# Side-chain changes in a minibinder against an IS3/IS911 family transposase

## Target and site

The target was a bacterial transposase of the IS3/IS911 family, possibly represented here by a single domain. The site was a mostly helical surface, rich in alanine and leucine, with a short loop at one end. The binder was a helical miniprotein of 77 residues.

Target sequence: MEPFLKGVRTMSKRKQHSAQFKAKVALEALKGLETTSQLASEYGVHPTQISHWKRPLLEGAEALFAGSRDQTDKRGEVLQAQLYAQIGRLKIENDFLKKKAALFS

Starting binder sequence: HSSKSKKREEIIQMALDYFIAFLLAAEAGNTKAMEEIAEDFGEAIEEVEKENPDEGLIKSLRSLLKGLRKFLKMISQ

Predicted complex (target, then binder):
Amino acid sequence: MEPFLKGVRTMSKRKQHSAQFKAKVALEALKGLETTSQLASEYGVHPTQISHWKRPLLEGAEALFAGSRDQTDKRGEVLQAQLYAQIGRLKIENDFLKKKAALFS
Amino acid sequence: HSSKSKKREEIIQMALDYFIAFLLAAEAGNTKAMEEIAEDFGEAIEEVEKENPDEGLIKSLRSLLKGLRKFLKMISQ
């Protein structure tokens, strides 16, 4: 019997895909279709970590609209709904990205 | 059409465009594009600041950019 398996412990790039996985989970959390607990169960990620990943995006977006705070009842939730709609429109894409890609591809 | 009010709305729309582009790149898993978009957004904020020195708006734009950069860093660890 050959101990071949010990030498094939591939230095998998799955950890590099961990960035894509984290982004996917955080974007699903932004959509708000599932609870953080549901996402945690589906993706095998602690709920606290999902909240932690999405927070920079939410806080950044809320800062953009912070100027109306006195009249803003739930501006953060409204912005989240707008972001959810845009994320769901992956097919629209790309006009902005195409402009930026033309600068440096 | 107030020219100042329209400028502010155009600047906010610009920021949303960068944000959406960043999210689309994230959905595609393209961290290089995310980084380039964040860099371009930073340059755009600097240009806005030179032409429209609305400190509250500029601070809001930089806070958004900071959020995008922090997110990219967190997922790239």

The binder's first helix lay against target residues including Leu27, Leu64, Phe65 and Leu83. Its third helix ran past target Ala19 to Ala26 and His52 to Ala63.

All structures and binding effects were evaluated by computation, and none was measured. Each trial changed the best design so far, called the baseline, and was compared with it. Changes always refer to binder residues.

## Trial 1: Ile12 to Leu

In the Ile12 to Leu variant, predicted recognition of the target was about equal to that of the baseline. In the first helix, isoleucine had packed against target Leu64, whereas leucine reached target Ser68 and Leu79. The two side chains match in size and hydrophobicity, so one contact patch probably substituted for another. Ile12 was retained.

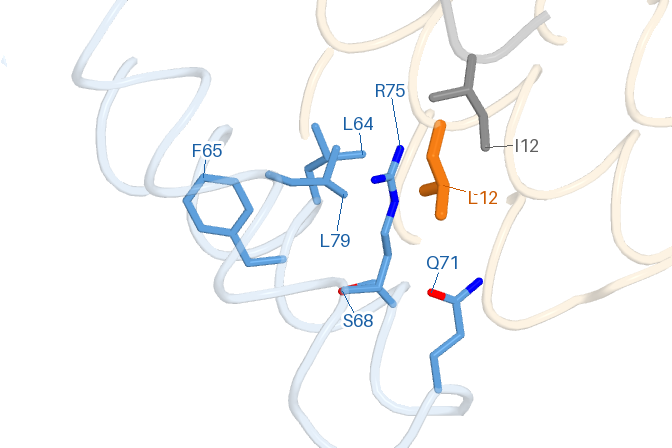
Ile12 to Leu near target Leu64, Ser68 and Leu79, with the old side chain in gray, the new one in orange and target residues in blue. Dashes in these pictures mark polar contacts in a single prediction; the discussion ignores those that don't recur across predictions.

## Trial 2: Met74 to Ile

For the Met74 to Ile variant, the interface was predicted to bind better. Both side chains, on the third helix, rested against target His52, Trp53 and Pro56, so the contacts alone did not explain the gain. A compact, branched side chain may suit these three rings better than flexible methionine. This variant became the baseline.

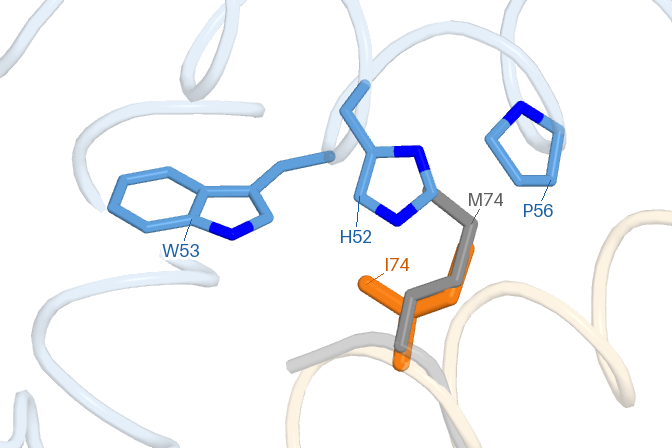
Met74 to Ile beside target His52, Trp53 and Pro56.

## Trial 3: Ala15 to Leu, Leu23 to Lys, Glu27 to Gln and Phe71 to Asn

When Ala15 to Leu, Leu23 to Lys, Glu27 to Gln and Phe71 to Asn were introduced, predicted affinity fell sharply. No reliable bound arrangement emerged. In the baseline, binder Leu23 had packed against target Leu27 and Leu57, and binder Phe71 against target Ala23, Ala26, Trp53 and Leu57. Charged or polar groups would suit these nonpolar surfaces poorly, although no single change could be blamed. The set was discarded.

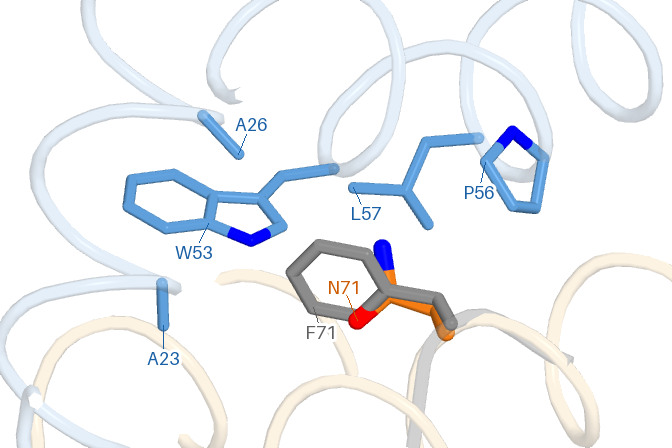
Phe71 to Asn, laid onto the earlier design's pose, near target Ala23, Ala26, Trp53 and Leu57.

## Trial 4: Leu64 to Tyr

As a result of Leu64 to Tyr, predicted affinity was reduced. This third-helix leucine had contacted Gly60 and Leu64 of the target. Tyrosine kept both and added target Ala61, while binder Phe19 lost its contact with that alanine. The larger ring may have competed with the first helix for the same surface. The leucine was retained.

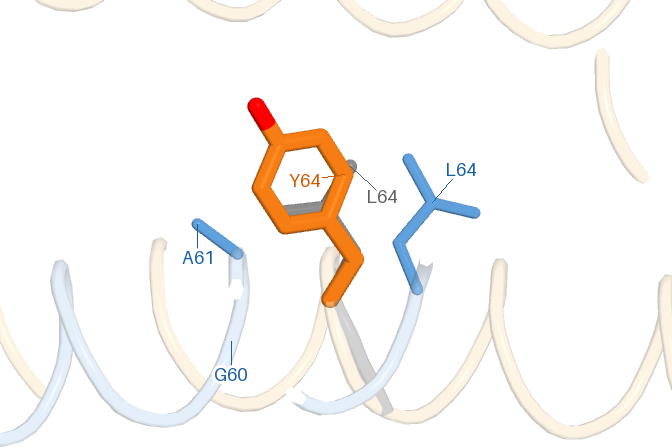
Binder Leu64 to Tyr beside target Gly60, Ala61 and Leu64.

## Trial 5: Arg8 to Asn, Ser63 to His, Leu68 to Glu and Ile75 to Glu

With Arg8 to Asn, Ser63 to His, Leu68 to Glu and Ile75 to Glu, the modelled complex seemed far more loosely bound. The binder could not be placed with confidence. The first three residues had only grazed the target, whereas Ile75 had packed against target Ala19 and Lys22. Losing that nonpolar side chain was a plausible cause, but its effect was not isolated. None of the changes was kept.

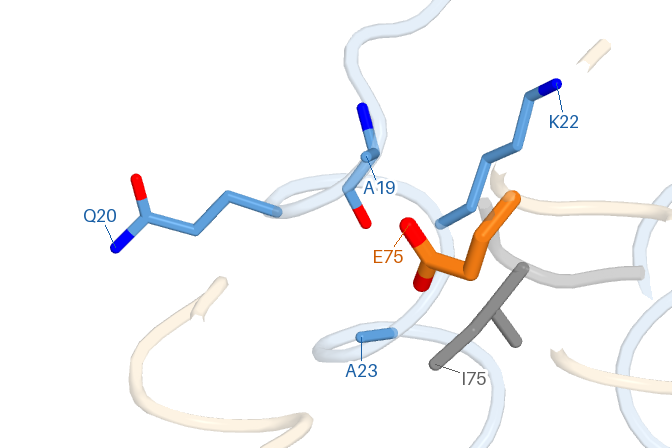
Ile75 to Glu near target Ala19, Gln20, Lys22 and Ala23.

## Trial 6: Ile75 to Thr

In the Ile75 to Thr variant, predicted recognition was poorer than in the baseline. Threonine still touched target Ala19 and Lys22, but a backbone hydrogen bond to that lysine disappeared and the binder shifted. Threonine branches like isoleucine but is smaller and more polar, so it probably covered the alanine and the lysine's hydrocarbon stem less well. Ile75 was retained.

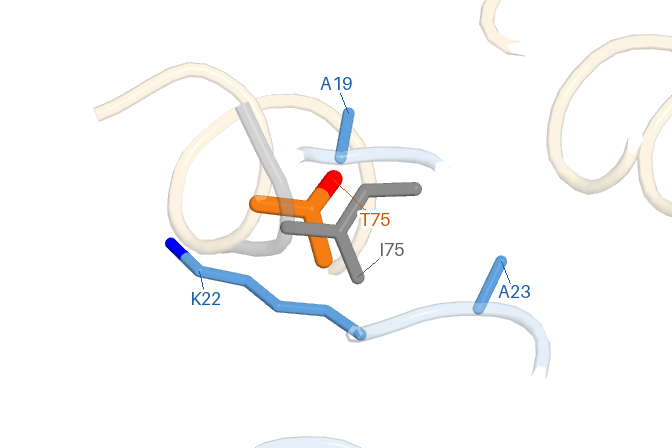
Ile75 to Thr beside target Ala19, Lys22 and Ala23.

## Trial 7: Leu23 to Ala, Ala26 to Gly, Gly29 to Ser and Lys70 to Leu

For the variant combining Leu23 to Ala, Ala26 to Gly, Gly29 to Ser and Lys70 to Leu, the interface was predicted to bind much worse. The new alanine lost target Leu57 and scarcely reached target Leu27, and the binder moved. Binder Ser29 gained packing on target Gln20, and binder Leu70 kept the contact with target Pro56. Lost hydrophobic bulk and a helix-weakening glycine may both have contributed. The baseline was unchanged.

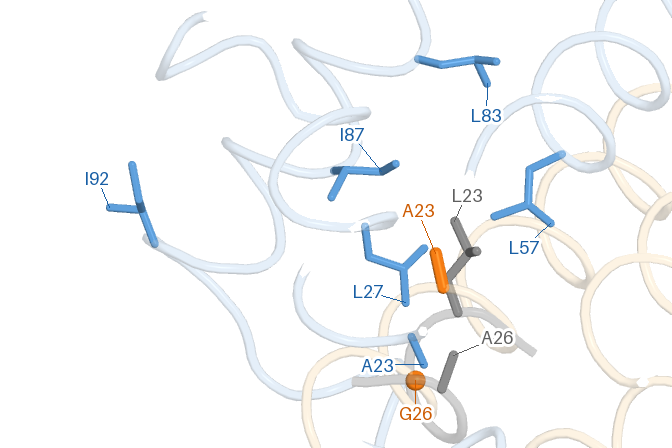
Leu23 to Ala and Ala26 to Gly near target Ala23, Leu27, Leu57 and Ile87.

## Trial 8: Phe71 to Tyr

When Phe71 to Tyr was introduced, predicted affinity fell steeply. The ring kept target Ala26, Trp53 and Leu57, but exchanged target Ala23 for Pro56. Binder Ile74 also lost contact with target Trp53. Because the change added only a hydroxyl, this nonpolar pocket appeared to have little tolerance for extra length or polarity. Phe71 was retained.

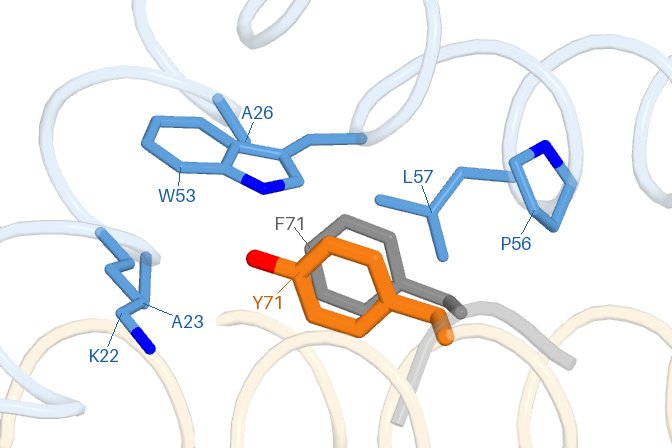
Phe71 to Tyr among target Ala23, Ala26, Trp53, Pro56 and Leu57.

## Trial 9: Ala26 to Glu, Leu61 to Gln, Phe71 to Trp and Ile75 to Glu

As a result of Ala26 to Glu, Leu61 to Gln, Phe71 to Trp and Ile75 to Glu, much predicted affinity was lost. No dependable complex was obtained. Binder Ala26 and Leu61 had made only marginal contacts, whereas Phe71 and Ile75 had packed firmly. Tryptophan may have overfilled the pocket by target Trp53, and glutamate again replaced nonpolar contact with charge, but these effects could not be separated. The set was discarded.

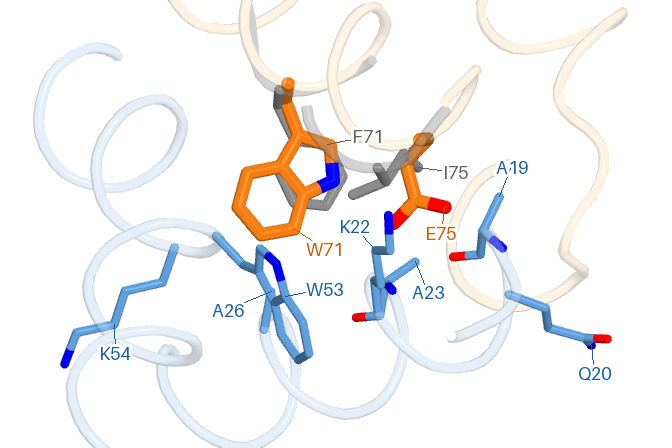
Phe71 to Trp and Ile75 to Glu, laid onto the earlier design's pose, near target Ala19, Lys22, Ala26 and Trp53.

## Trial 10: Leu24 to Val

With Leu24 to Val, the modelled complex seemed about as tightly bound. This first-helix leucine had only brushed target Asn94. Valine packed against target Leu90, while binder Ile12 lost contact with target Leu64. The position lay near the edge of the site and apparently accepted either aliphatic residue. Leu24 was retained.

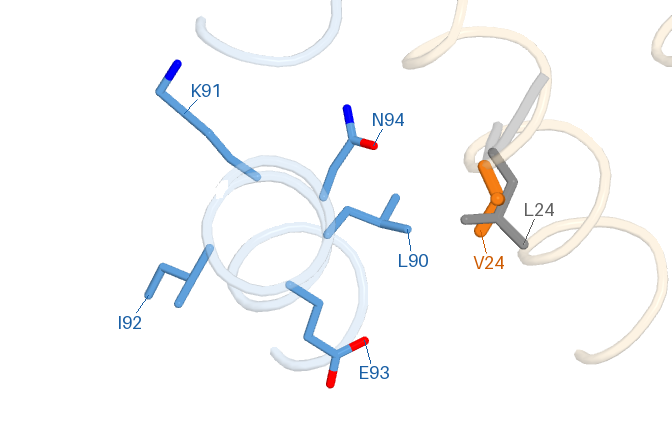
Leu24 to Val beside target residues Leu90 to Asn94.

## Trial 11: Ile74 to Leu

In the Ile74 to Leu variant, predicted recognition roughly matched that of the baseline. Leucine met the same target residues, His52, Trp53 and Pro56. Together with the methionine result, this suggested that the patch favored a branched aliphatic side chain, with little regard for where the branch lay. Ile74 was retained.

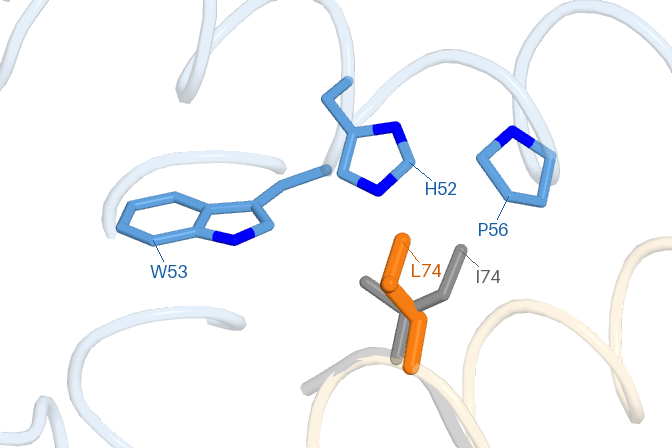
Ile74 to Leu beside target His52, Trp53 and Pro56.

## Trial 12: Phe19 to Tyr, Glu27 to Ala, Ser60 to Gln and Ser63 to Ala

For the variant combining Phe19 to Tyr, Glu27 to Ala, Ser60 to Gln and Ser63 to Ala, the interface was predicted to bind better. In the first helix, Tyr19 kept the contact with target Ala61, added target Leu83 and formed a hydrogen bond to the backbone of target Leu57. In the third helix, Ser60 had hydrogen-bonded to the backbone of target Ala63 and Gly67. The longer Gln60 bonded to the backbone of target Ala63 and Leu64, and also packed against both.

Binder Ala27 gave up the glutamate's hydrogen bond to target Gln20 and its packing on target Leu27, while position 63 remained peripheral. Pairing backbone hydrogen bonds with nonpolar packing plausibly helped, but no change could be credited alone. All four entered the new baseline.

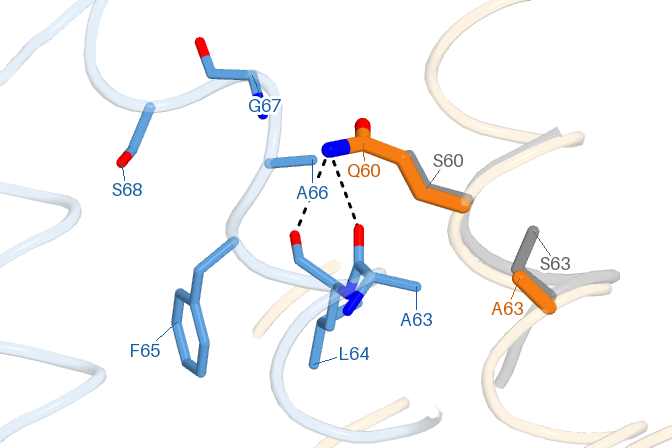
Ser60 to Gln and Ser63 to Ala beside target residues Ala63 to Ser68.

## Trial 13: Ile75 to Met

When Ile75 to Met was introduced, predicted affinity dropped markedly. Methionine kept target Ala19 but packed against target Ala23 in place of Lys22. Farther away, binder Ile12 lost target Leu64, and binder Leu16 and Ile20 lost target Leu83. Hydrophobicity alone was therefore apparently insufficient here, and isoleucine's shape may have helped seat the whole binder. Ile75 was retained.

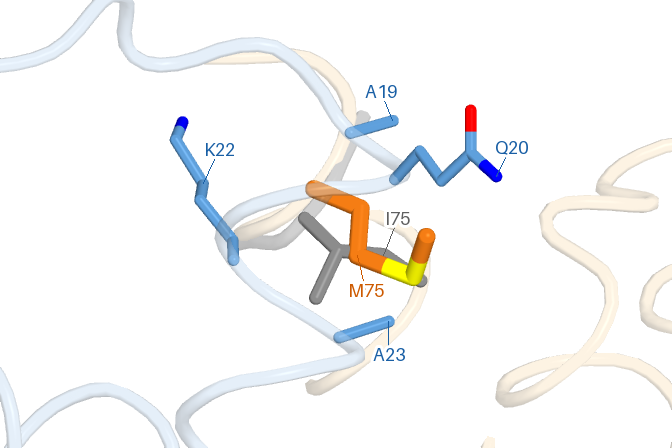
Ile75 to Met near target Ala19, Lys22 and Ala23.

## Trial 14: Glu9 to Trp, Leu61 to Tyr, Leu68 to Met and Lys70 to Ile

As a result of Glu9 to Trp, Leu61 to Tyr, Leu68 to Met and Lys70 to Ile, predicted affinity was greatly reduced. Tryptophan replaced a salt bridge to target Arg75 with packing on that arginine and target Leu79. Binder Tyr61 contacted target Leu64, Met68 made no stable contact, and Ile70 stayed on target Pro56. Binder Ile20 and Leu23 lost target Leu83 and Leu90, respectively. The missing charge pair and disturbed first-helix packing may have outweighed the new contacts. No change was kept.

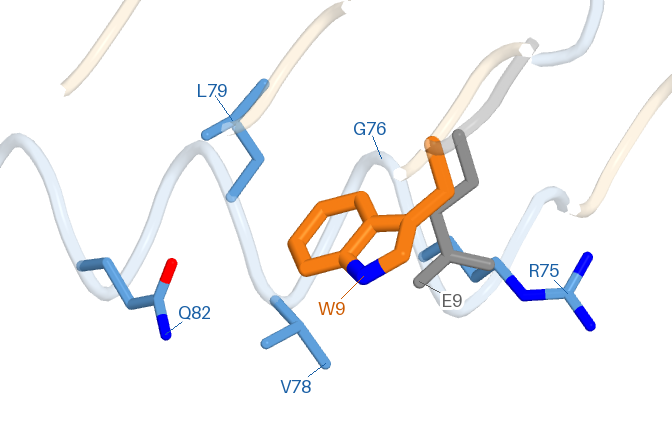
Glu9 to Trp near target Arg75, Leu79 and Gln82.

## Trial 15: Gly67 to Ala

With Gly67 to Ala, the modelled complex seemed about as tightly bound as the baseline. Glycine, in the third helix, had just grazed target Pro56, and alanine added similarly faint contacts with target Glu59 and Gly60. There appeared to be room for a methyl group but little to gain from it. Gly67 was retained.

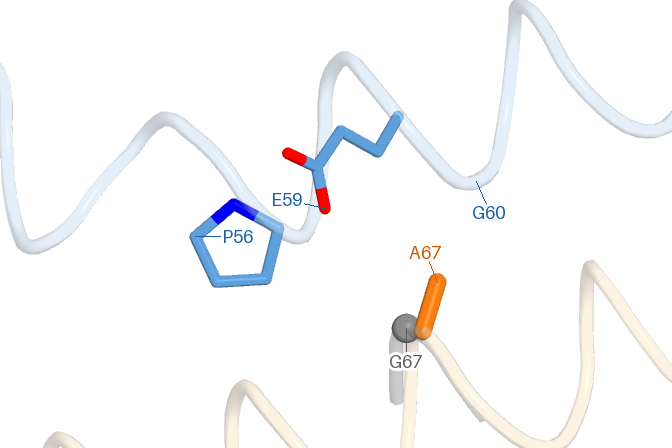
Gly67 to Ala near target Pro56, Glu59 and Gly60.

## Trial 16: Phe71 to Leu

In the Phe71 to Leu variant, predicted recognition was far poorer than in the baseline. The binder no longer settled into a credible position. Phenylalanine had spanned target Ala23, Ala26, Trp53, Pro56 and Leu57, and the smaller leucine probably could not replace its broad, flat ring. Together with the tyrosine result, this pointed to a pocket selective for both shape and nonpolar character. Phe71 was retained.

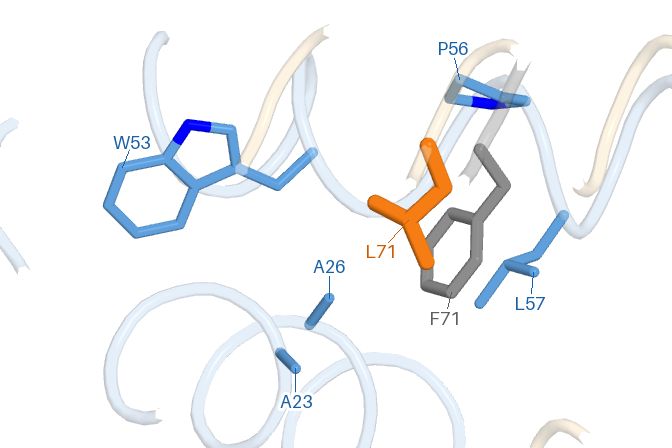
Phe71 to Leu among target Ala23, Ala26, Trp53, Pro56 and Leu57.

## Trial 17: Leu64 to Tyr

For the Leu64 to Tyr variant, now built on the baseline containing Tyr19 and Gln60, the interface was predicted to bind much worse. Leucine had touched only target Gly60, whereas tyrosine also reached target Ala61 and Leu64. However, binder Ile12, Ala15 and Leu16 all lost their packing on target Leu64. As in the earlier trial, the ring seemed to gain contacts at the expense of the first helix. The leucine was retained.

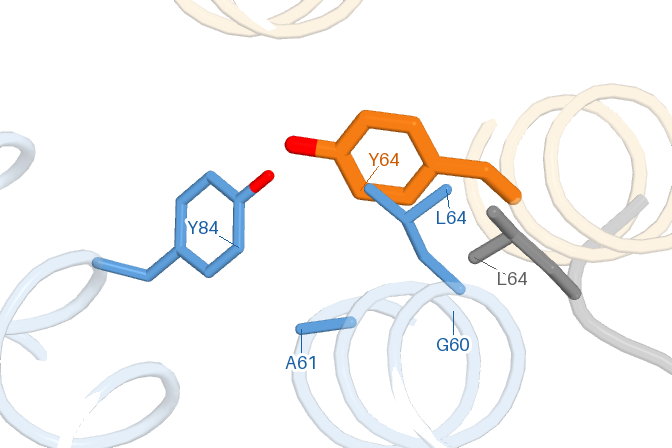
Binder Leu64 to Tyr near target Gly60, Ala61, Leu64 and Tyr84.

## Trial 18: Gln13 to Met, Tyr19 to Phe, Lys70 to Tyr and Phe71 to Leu

When Gln13 to Met, Tyr19 to Phe, Lys70 to Tyr and Phe71 to Leu were introduced, predicted affinity fell sharply. No trustworthy binding mode was found. The set removed the hydroxyl from binder Tyr19, which had hydrogen-bonded to target Leu57, and altered the side chain facing target Pro56 at position 70. Phe71 to Leu had produced a similar outcome alone, so little could be inferred about the other changes. The set was discarded.

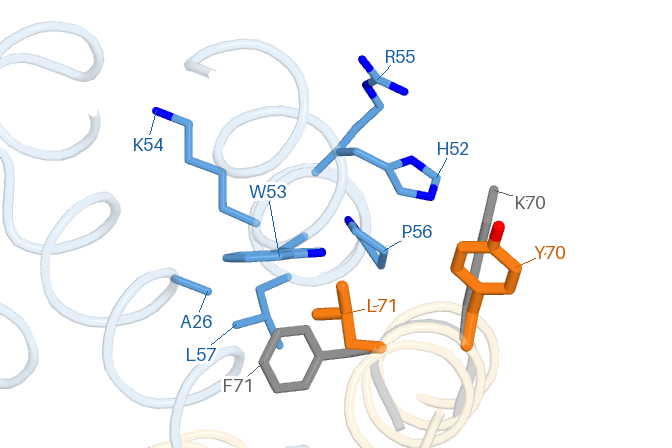
Phe71 to Leu and Lys70 to Tyr, laid onto the earlier design's pose, near target Ala26, Trp53, Pro56 and Leu57.

## Trial 19: Lys6 to Met, Ile12 to Thr, Phe71 to Pro and Gln77 to Glu

As a result of Lys6 to Met, Ile12 to Thr, Phe71 to Pro and Gln77 to Glu, much predicted affinity was lost. The binder's placement was again uncertain. Binder Lys6 and Gln77 had made little or no contact, while Ile12 had packed against target Leu64 and Leu79. Proline removed the ring at position 71 and could also distort the third helix, making it a likely, though unproven, cause. None of the changes was kept.

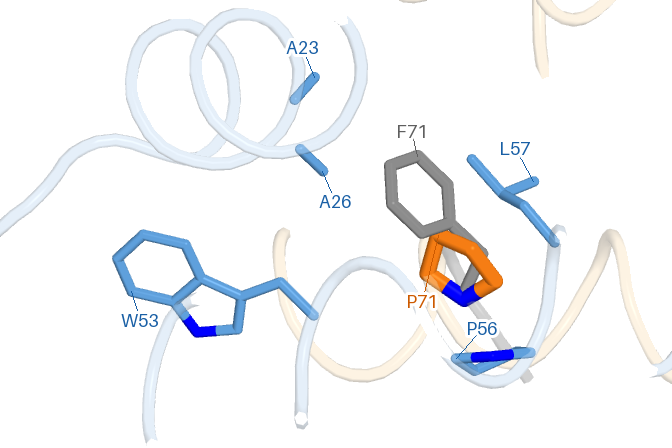
Phe71 to Pro, laid onto the earlier design's pose, near target Ala23, Ala26, Trp53 and Leu57.

## Best design

The best design came from trial 12 and carried Phe19 to Tyr, Glu27 to Ala, Ser60 to Gln, Ser63 to Ala and Met74 to Ile. It was predicted to bind better than the starting design, and its interface was modelled with confidence.

Final binder sequence: HSSKSKKREEIIQMALDYYIAFLLAAAAGNTKAMEEIAEDFGEAIEEVEKENPDEGLIKQLRALLKGLRKFLKIISQ

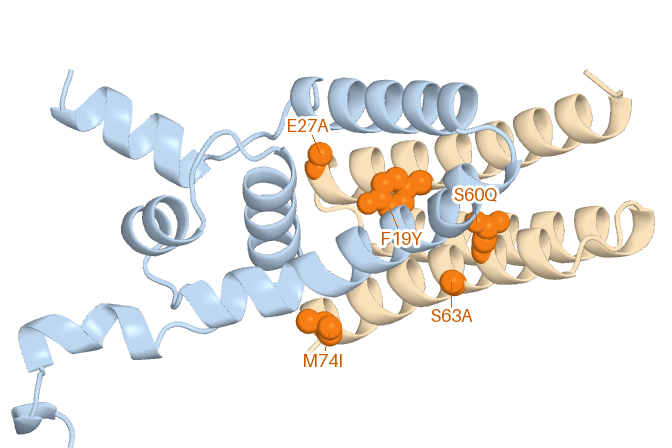
The whole final complex, with the target in pale blue, the binder in pale orange and the side chains that differ from the start as orange spheres.

## What the target wants from a binder

The predictions favored a closely fitted, largely nonpolar interface. On the binder's third helix, they favored phenylalanine at position 71, in the pocket formed by target Ala23, Ala26, Trp53, Pro56 and Leu57. They also favored isoleucine or leucine at 74, against target His52, Trp53 and Pro56, and isoleucine at 75, against target Ala19 and Lys22.

On the first helix, the best design placed aliphatic side chains at positions 12, 15, 16, 20 and 23 against a leucine-rich target surface. Its polar contacts included binder Glu9 paired with target Arg75, and binder Tyr19 and Gln60 bonded to the target backbone, although none was tested alone. Positions 12, 24 and 67 tolerated conservative changes.

The predictions argued against tyrosine or leucine at binder position 71, threonine or methionine at 75, and tyrosine at 64. Variants that shortened or charged binder Leu23 also fared poorly, always alongside other changes. Added contacts were not favored when they displaced packing elsewhere.